# Varying a nanobody against a Yarrowia Impact protein

The target was the Impact N-terminal domain-containing protein from Yarrowia.

Target sequence: MLKHTKTGAKTLQRAYSSSTNTWTVSQTITDKKSVFVGRAIHISSESDAKEKLQQLWADKSMKKATHQIYAWKSGNESGFDNGGEAPGGSKLMELLSKRDDGVLVLVTRWYGGVSIGGARFRHIVRCGQEALTQLK

Starting nanobody (VHH), numbered sequentially along the chain: EVQLQESGGGLVQAGGSLRLSCAASGRTSSIDVMGWFRQAPGKEREFVAEIILIVDFSYYADSVKGRFTISRDNAKNTVYLQMNSLKPEDTAVYYCAAMRLSSINFAYWGQGTQVTVSS

Modelled complex:
């Protein structure tokens, strides 16, 4: 874990705490110019999941994405969004069914202009699984 | 090493049905995705159907949706392709294929089984 310094200690401690809540990232998959990237992070609640998504989506590269497919699980609650790639979100939720911790998994797609058909689901599942495997 | 063996091909009249089988043997724990492809004479090999085993999710080429169903038998390391309402344009050699999710392409292929649909 990162150690904070004395200069701006509260700011550095918030930054340190923020970096211990760091998204994992899958390898990038490119298929006929479509790009897929998976991300996963621990969460404490649904509102924490939504806040973390908002923070991530504020980045300009994420604003250009055509599809944001995600699922989350925390305690007895869970949810998903197919992000226009049904049933991609529900399949990401299936990856979470085997876990008992609070997690959020996101797969982002930038559409390349050429349909890749059902292969997109293989990429969604691969990216999601790869990102989840990196979580401690 | 993974070996794939197709069976169930044959001659059938239009509107009929066939069920193809693909048995996987060898290091089958390295297989995450199984699928079916086909190749008609003079044409490129084309995708037919695929099942992503980790999430038990199947998807199909548009040309076969509603007519073909891919399924699996976990106990036998076997996938099936149920082909209903067959058309002459379904005539092809059908190949079983398999891959790891960590791979980009299907790495394991069967020898193929001929399906001929007569009008």

All structures and binding effects here were computed from models, and none was measured.

## 1. Val55Arg

Val55, in the binder's CDR2, lay against the target's helical residues Lys91, Leu95 and Val125. With Val55Arg in place, predicted binding was much weaker than for the starting design, which remained the lead.

The variant could not be placed reliably on the target. A long, charged arginine probably fitted poorly against leucine and valine, and target Lys91 may have repelled it.

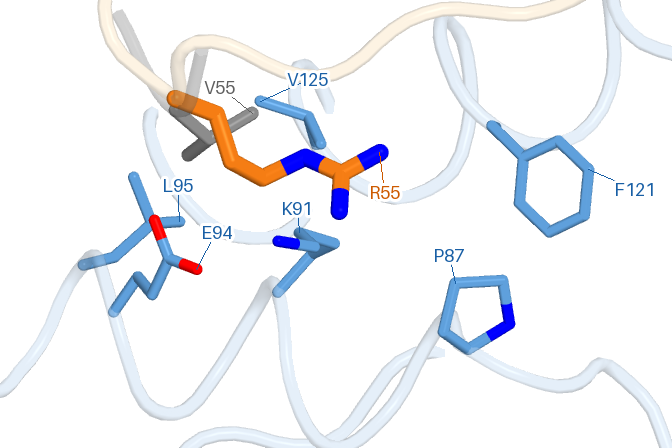
Val55Arg laid onto the earlier pose, with the old side chain gray, the new one orange and target residues, including Lys91, Leu95 and Val125, blue. The close-ups each come from a single predicted structure, whose polar contacts are dashed; only those that persist from model to model count as bonds in the text.

## 2. Ile104Met

Ile104, in the binder's CDR3, only grazed target Arg122 and Arg126. The models gave reason to expect much stronger binding with Ile104Met, and this variant became the current lead.

Met104 rested against target Asp31, in a strand, and His123, in a helix. Its longer, unbranched side chain apparently reached a surface that isoleucine could not. The gain came despite the loss of a hydrogen bond between the backbone of binder Leu101 and target Arg126.

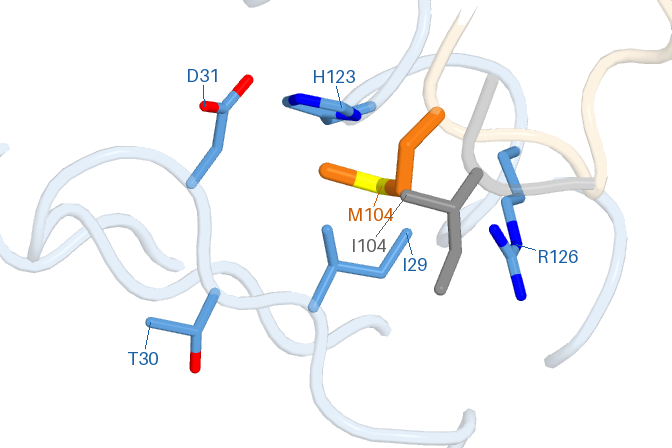
Ile104Met with target Ile29, Thr30, Asp31, His123 and Arg126.

## 3. Ser103Arg

In the current lead, CDR3 residue Ser103 made only glancing contact with target Arg126. Ser103Arg made predicted binding much weaker and was discarded.

Arg103 engaged the target no more closely. Binder Tyr59 gained a hydrogen bond to target Arg122, and binder Leu101 recovered its backbone bond, but Met104 lost its hold on target Asp31 and His123. Positive charge near the target's arginines may have pushed the loop out of position.

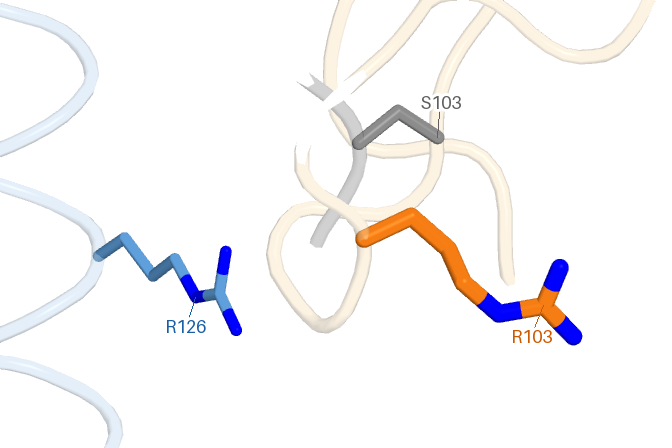
Ser103Arg with target Arg126.

## 4. Ser102Glu

The backbone of binder Ser102, in CDR3, formed a hydrogen bond with target Arg126. The Ser102Glu variant was predicted to be far less able to bind than the current lead and was dropped.

No dependable bound arrangement emerged. Glutamate can pair with arginine, but the existing bond ran through the backbone, and a larger side chain may have disturbed the loop shape that supported it.

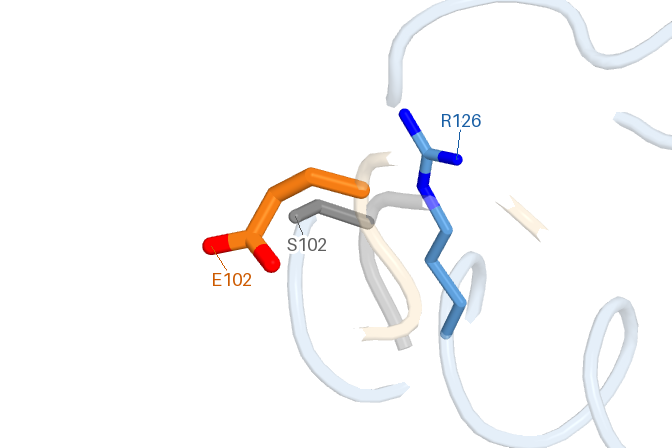
Ser102Glu laid onto the earlier pose, with target Arg126.

## 5. Ile52Phe + Ser102Leu

Binder Ile52, in CDR2, sat against target Phe121, Arg122 and Val125, while binder Ser102 made its backbone bond to target Arg126. The Ile52Phe + Ser102Leu variant lost a great deal of predicted affinity, so the current lead stayed.

Its position on the target was uncertain. Both mutations added bulk next to the same target helix, which made crowding plausible, though neither could be blamed individually.

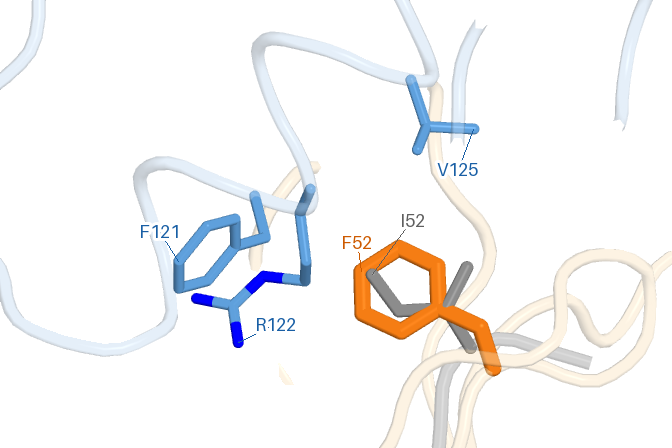
Ile52Phe laid onto the earlier pose, with target Phe121, Arg122 and Val125.

## 6. Leu53Phe

Leu53, in the binder's CDR2, had no consistent contact with the target. With Leu53Phe in place, modelled binding was stronger, and the mutation joined Ile104Met in the current lead.

Phe53 made no lasting contact either. In CDR3, however, Leu101 now met target Val125, and Met104 reached target Ile29. The aromatic ring may have acted indirectly, by changing how the binder's loops settled against each other.

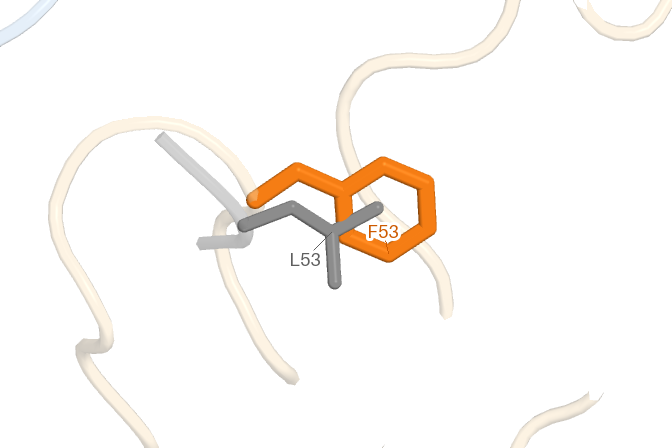
Leu53Phe, with no target residue close enough to be drawn.

## 7. Val33Tyr

Val33, in the binder's CDR1, leaned against target Arg122. There was reason to expect far weaker binding from Val33Tyr, and the current lead was kept.

Tyr33 still touched Arg122, and new hydrogen bonds linked binder Tyr59 to that arginine and the binder's Ser103 backbone to target Arg126. Yet Tyr59 left target Gly117 and Phe121, and binder Leu101 left target Val125. The large ring probably displaced its neighbours, at a cost the added bonds did not repay.

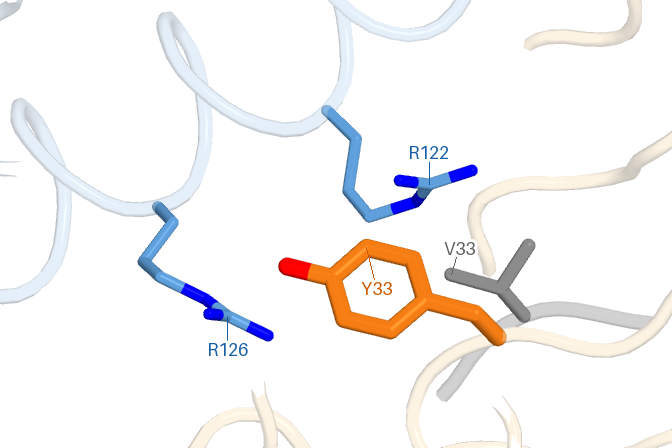
Val33Tyr with target Arg122 and Arg126.

## 8. Phe57Leu + Leu101Lys

Binder Phe57, in CDR2, contacted target Pro87, Lys91 and Phe121, and Leu101, in CDR3, lay along target Arg122, Val125 and Arg126. Phe57Leu + Leu101Lys made computed binding much weaker than the current lead's, and neither was retained.

Leu57 no longer reached Pro87, and Lys101 merely brushed Arg126. That target arginine traded its bond to binder Ser102 for a salt bridge with Asp32, contact with Met99 and a backbone bond with Arg100. Losing the ring, placing lysine among arginines, or both could have been responsible.

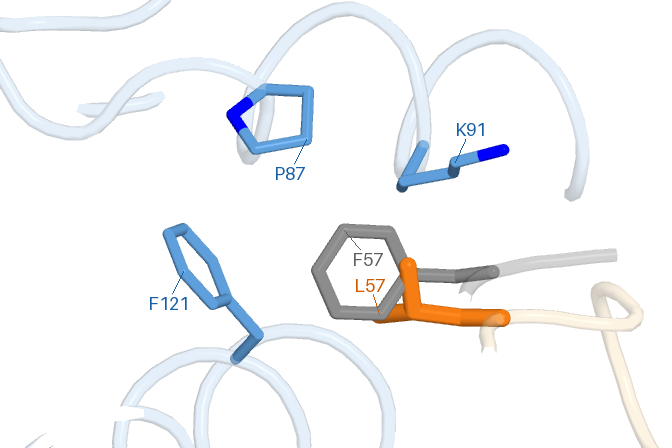
Phe57Leu with target Pro87, Lys91 and Phe121.

## 9. Val33Gln

Binder Val33 offered target Arg122 a small nonpolar surface. The Val33Gln variant was predicted to leave the binder much less able to bind, and the current lead stood.

The modelling gave no trustworthy complex. Since tyrosine had also fared badly, this position seemed to suit a compact side chain better than a larger, more polar one.

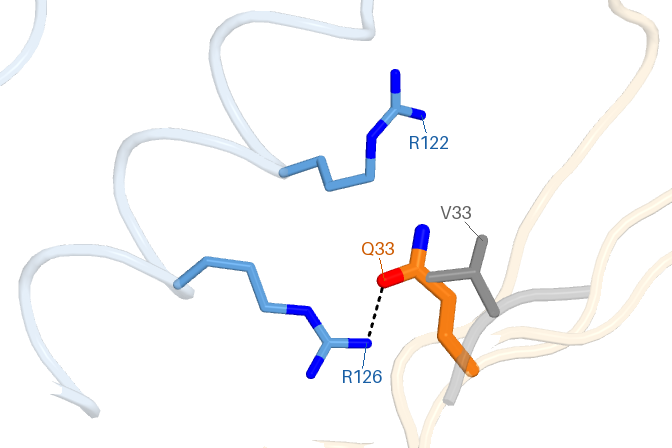
Val33Gln with target Arg122 and Arg126.

## 10. Phe57Asp + Leu101Phe

The ring of binder Phe57 spanned target Pro87, Lys91 and Phe121, while binder Leu101 touched target Arg122, Val125 and Arg126. The Phe57Asp + Leu101Phe variant fell far below the current lead in predicted affinity and was set aside.

No clear binding mode was found. Aspartate would remove much of the nonpolar surface at position 57, and phenylalanine might crowd position 101, but their effects could not be separated.

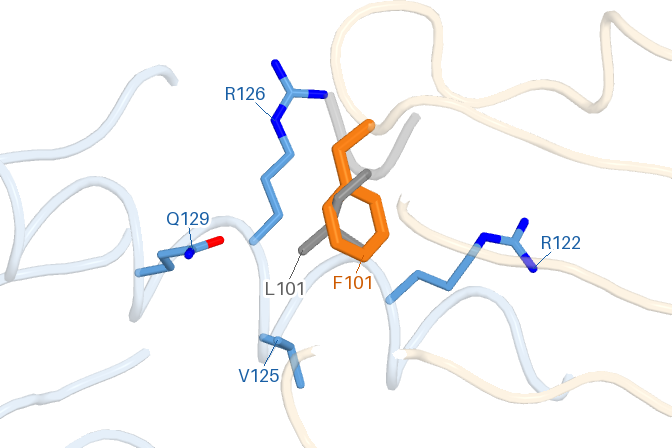
Leu101Phe laid onto the earlier pose, with target Arg122, Val125, Arg126 and Gln129.

## 11. Ile52Thr + Ile54Met

In the current lead's CDR2, Ile52 met target Phe121 and Arg122, and Ile54 met target Leu95, Val125 and Gln129. With Ile52Thr + Ile54Met in place, predicted binding was far weaker, so both isoleucines stayed.

The variant's contacts could not be assigned with confidence. A smaller, polar threonine and a flexible methionine may each have loosened the fit against this largely hydrophobic patch.

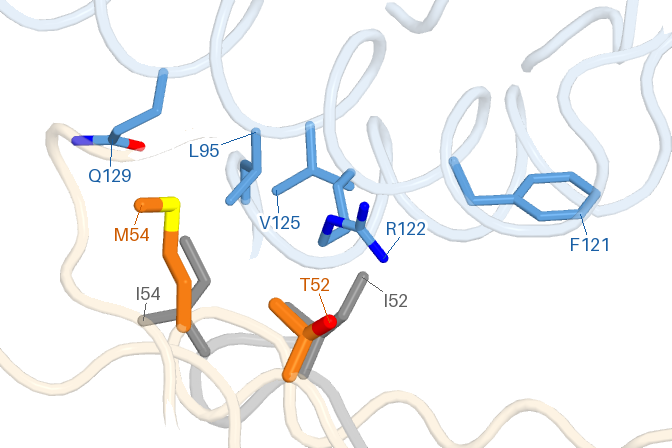
Ile52Thr + Ile54Met with target Leu95, Phe121, Arg122, Val125 and Gln129.

## 12. Ser103Tyr

Binder Ser103 still only skimmed target Arg126. Ser103Tyr was expected to make binding neither appreciably stronger nor weaker, and the current lead was unchanged.

Tyr103 found no stable partner on the target. The position evidently had room for a large residue, suggesting that arginine's earlier penalty owed more to charge than to size.

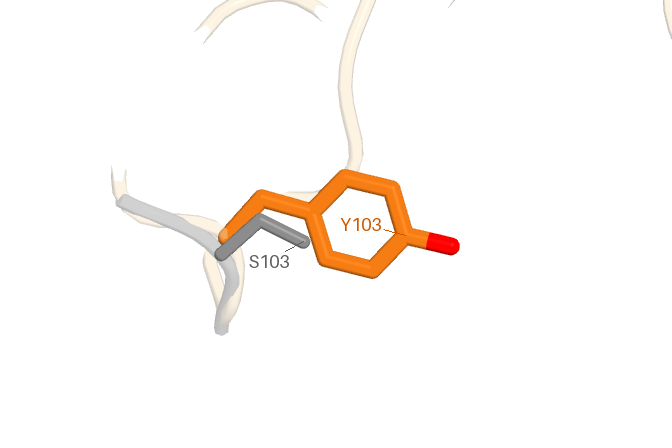
Ser103Tyr, with no target residue near enough to be shown.

## 13. Tyr59Phe

Binder Tyr59, in CDR2, covered target Gly117, Gly118 and Phe121, where a loop entered a helix. Tyr59Phe made modelled binding weaker than the current lead's and was not adopted.

Phe59 kept only the contact with Gly118. As the mutation removed just the hydroxyl, that group probably helped seat the side chain over the exposed backbone of the glycines.

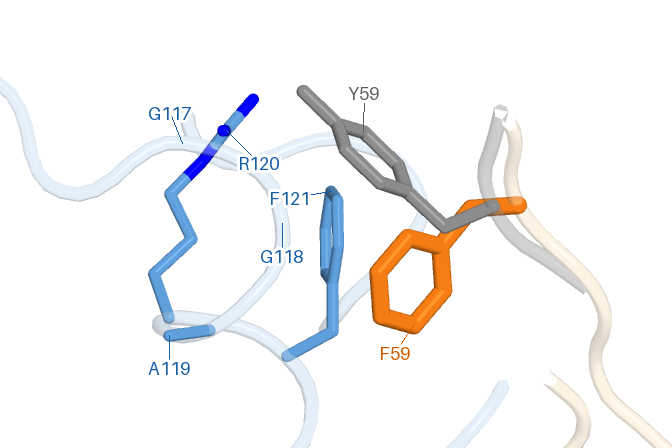
Tyr59Phe with target residues Gly117 through Phe121.

## 14. Ile52Trp

Binder Ile52 nestled against target Phe121 and Arg122. The Ile52Trp variant was predicted to be much less capable of binding than the current lead and was abandoned.

It adopted no convincing position on the target. Tryptophan was probably too bulky. The paired variants containing phenylalanine or threonine here were also consistent with a need for a medium-sized aliphatic residue.

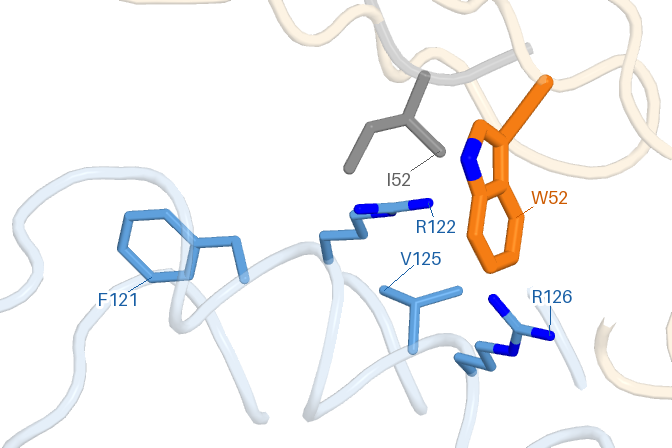
Ile52Trp with target Phe121, Arg122, Val125 and Arg126.

## 15. Phe57Tyr + Tyr59Phe

Binder Phe57 touched target Pro87, Lys91 and Phe121, and binder Tyr59 touched target Gly117, Gly118 and Phe121. The Phe57Tyr + Tyr59Phe variant suffered a large loss of computed affinity, leaving the current lead in place.

Tyr57 kept the same partners, while Phe59 again held only Gly118. The loss exceeded that from Tyr59Phe alone, suggesting that a hydroxyl at position 57 added a penalty, although the contacts did not show why.

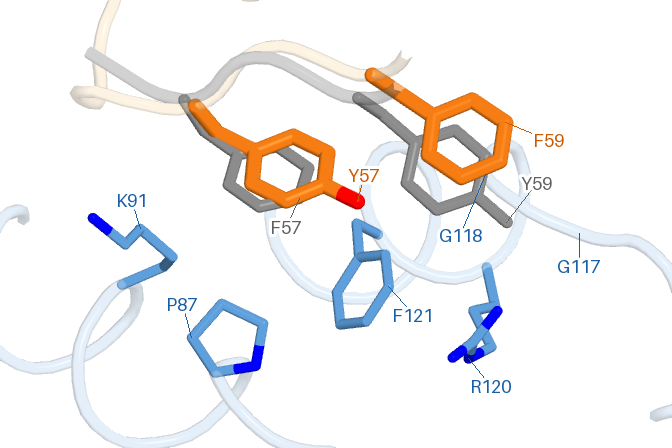
Phe57Tyr + Tyr59Phe with target residues including Pro87, Lys91, Gly118 and Phe121.

## 16. Tyr59His

Binder Tyr59 lay across target Gly117, Gly118 and Phe121. With Tyr59His in place, predicted binding was much weaker than for the current lead, and tyrosine was retained.

His59 contacted Gly118 alone. Its smaller, more polar ring likely covered this surface even less well than phenylalanine had.

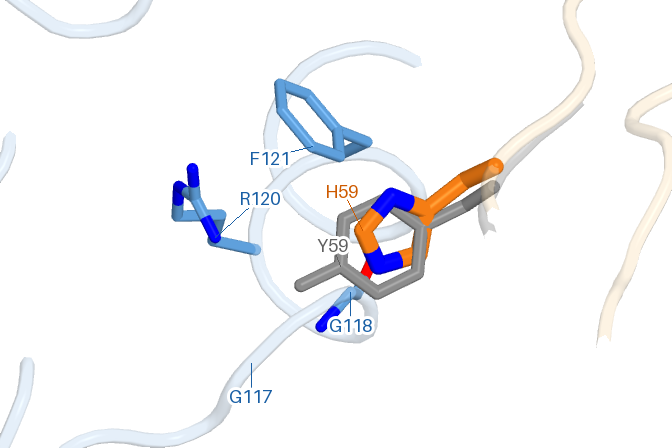
Tyr59His with target Gly117, Gly118, Arg120 and Phe121.

## 17. Ser58Ala + Ser103Glu

Binder Ser58, in CDR2, had no persistent target contact, and Ser103, in CDR3, was at the fringe of target Arg126. There was reason to expect stronger binding from Ser58Ala + Ser103Glu, and both mutations entered the current lead.

The contacts did not explain the gain. Neither new residue engaged the target more closely, and binder Ile54 and Leu101 both lost contact with target Val125. Glutamate may have attracted the target's arginines from a distance, or alanine may have steadied CDR2, but neither was tried alone.

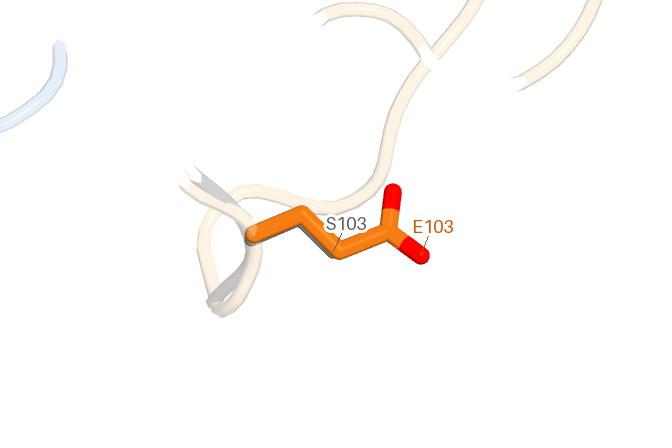
Ser103Glu, with no target residue close enough to appear.

## 18. Tyr59Asn

In the current lead, Tyr59 still rested on target Gly117, Gly118 and Phe121. Tyr59Asn made predicted binding far weaker and was not carried forward.

Asn59 formed a hydrogen bond to the backbone of Gly118 but gave up the ring's packing. That bond was apparently a poor substitute for tyrosine's broad coverage.

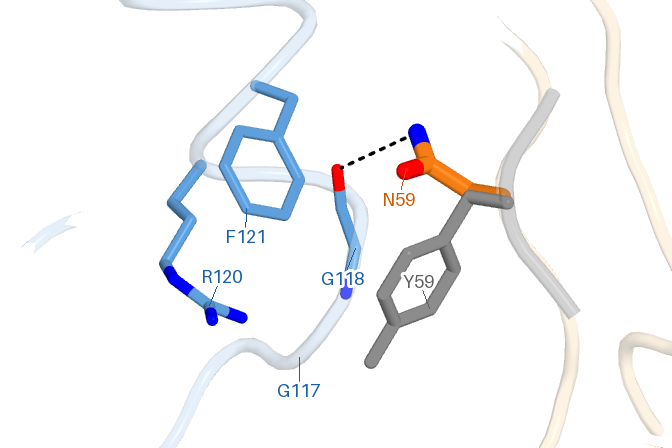
Tyr59Asn with target Gly117, Gly118, Arg120 and Phe121.

## The resulting design

The best design was Leu53Phe + Ser58Ala + Ser103Glu + Ile104Met. It had a confidently modelled interface and was predicted to bind much more strongly than the starting nanobody.

Final sequence: EVQLQESGGGLVQAGGSLRLSCAASGRTSSIDVMGWFRQAPGKEREFVAEIIFIVDFAYYADSVKGRFTISRDNAKNTVYLQMNSLKPEDTAVYYCAAMRLSEMNFAYWGQGTQVTVSS

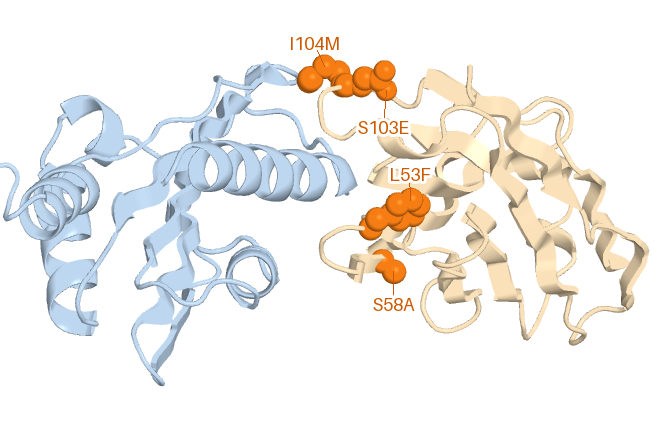
The whole final complex, with the target pale blue, the binder pale orange and the side chains that differ from the start as orange spheres.

## What this target wants from a binder

The predictions favored a hydrophobic CDR2 against the target's helices. Binder Ile52, Ile54 and Val55 together supplied aliphatic contacts to target Leu95, Phe121 and Val125. Phenylalanine was preferred at binder position 57, reaching target Pro87, and tyrosine at position 59, over target Gly117 and Gly118.

Around target Arg122, the favored design kept a compact Val33, contacts from Met99 and Leu101, and a salt bridge from Glu50, though Glu50 and Met99 were never varied. A small serine at binder position 102 presented its backbone to target Arg126. The clearest predicted gain came from a flexible methionine at position 104, which reached target Ile29, Asp31 and His123. Outside the close contacts, the models also favored binder Phe53 and the pairing of Ala58 with Glu103.

The predictions disfavored extra bulk at binder positions 33 and 52, arginine at 55 or 103, glutamate at 102, and every replacement tried for Tyr59. Variants that gained hydrogen bonds while giving up established packing were consistently predicted to bind more weakly.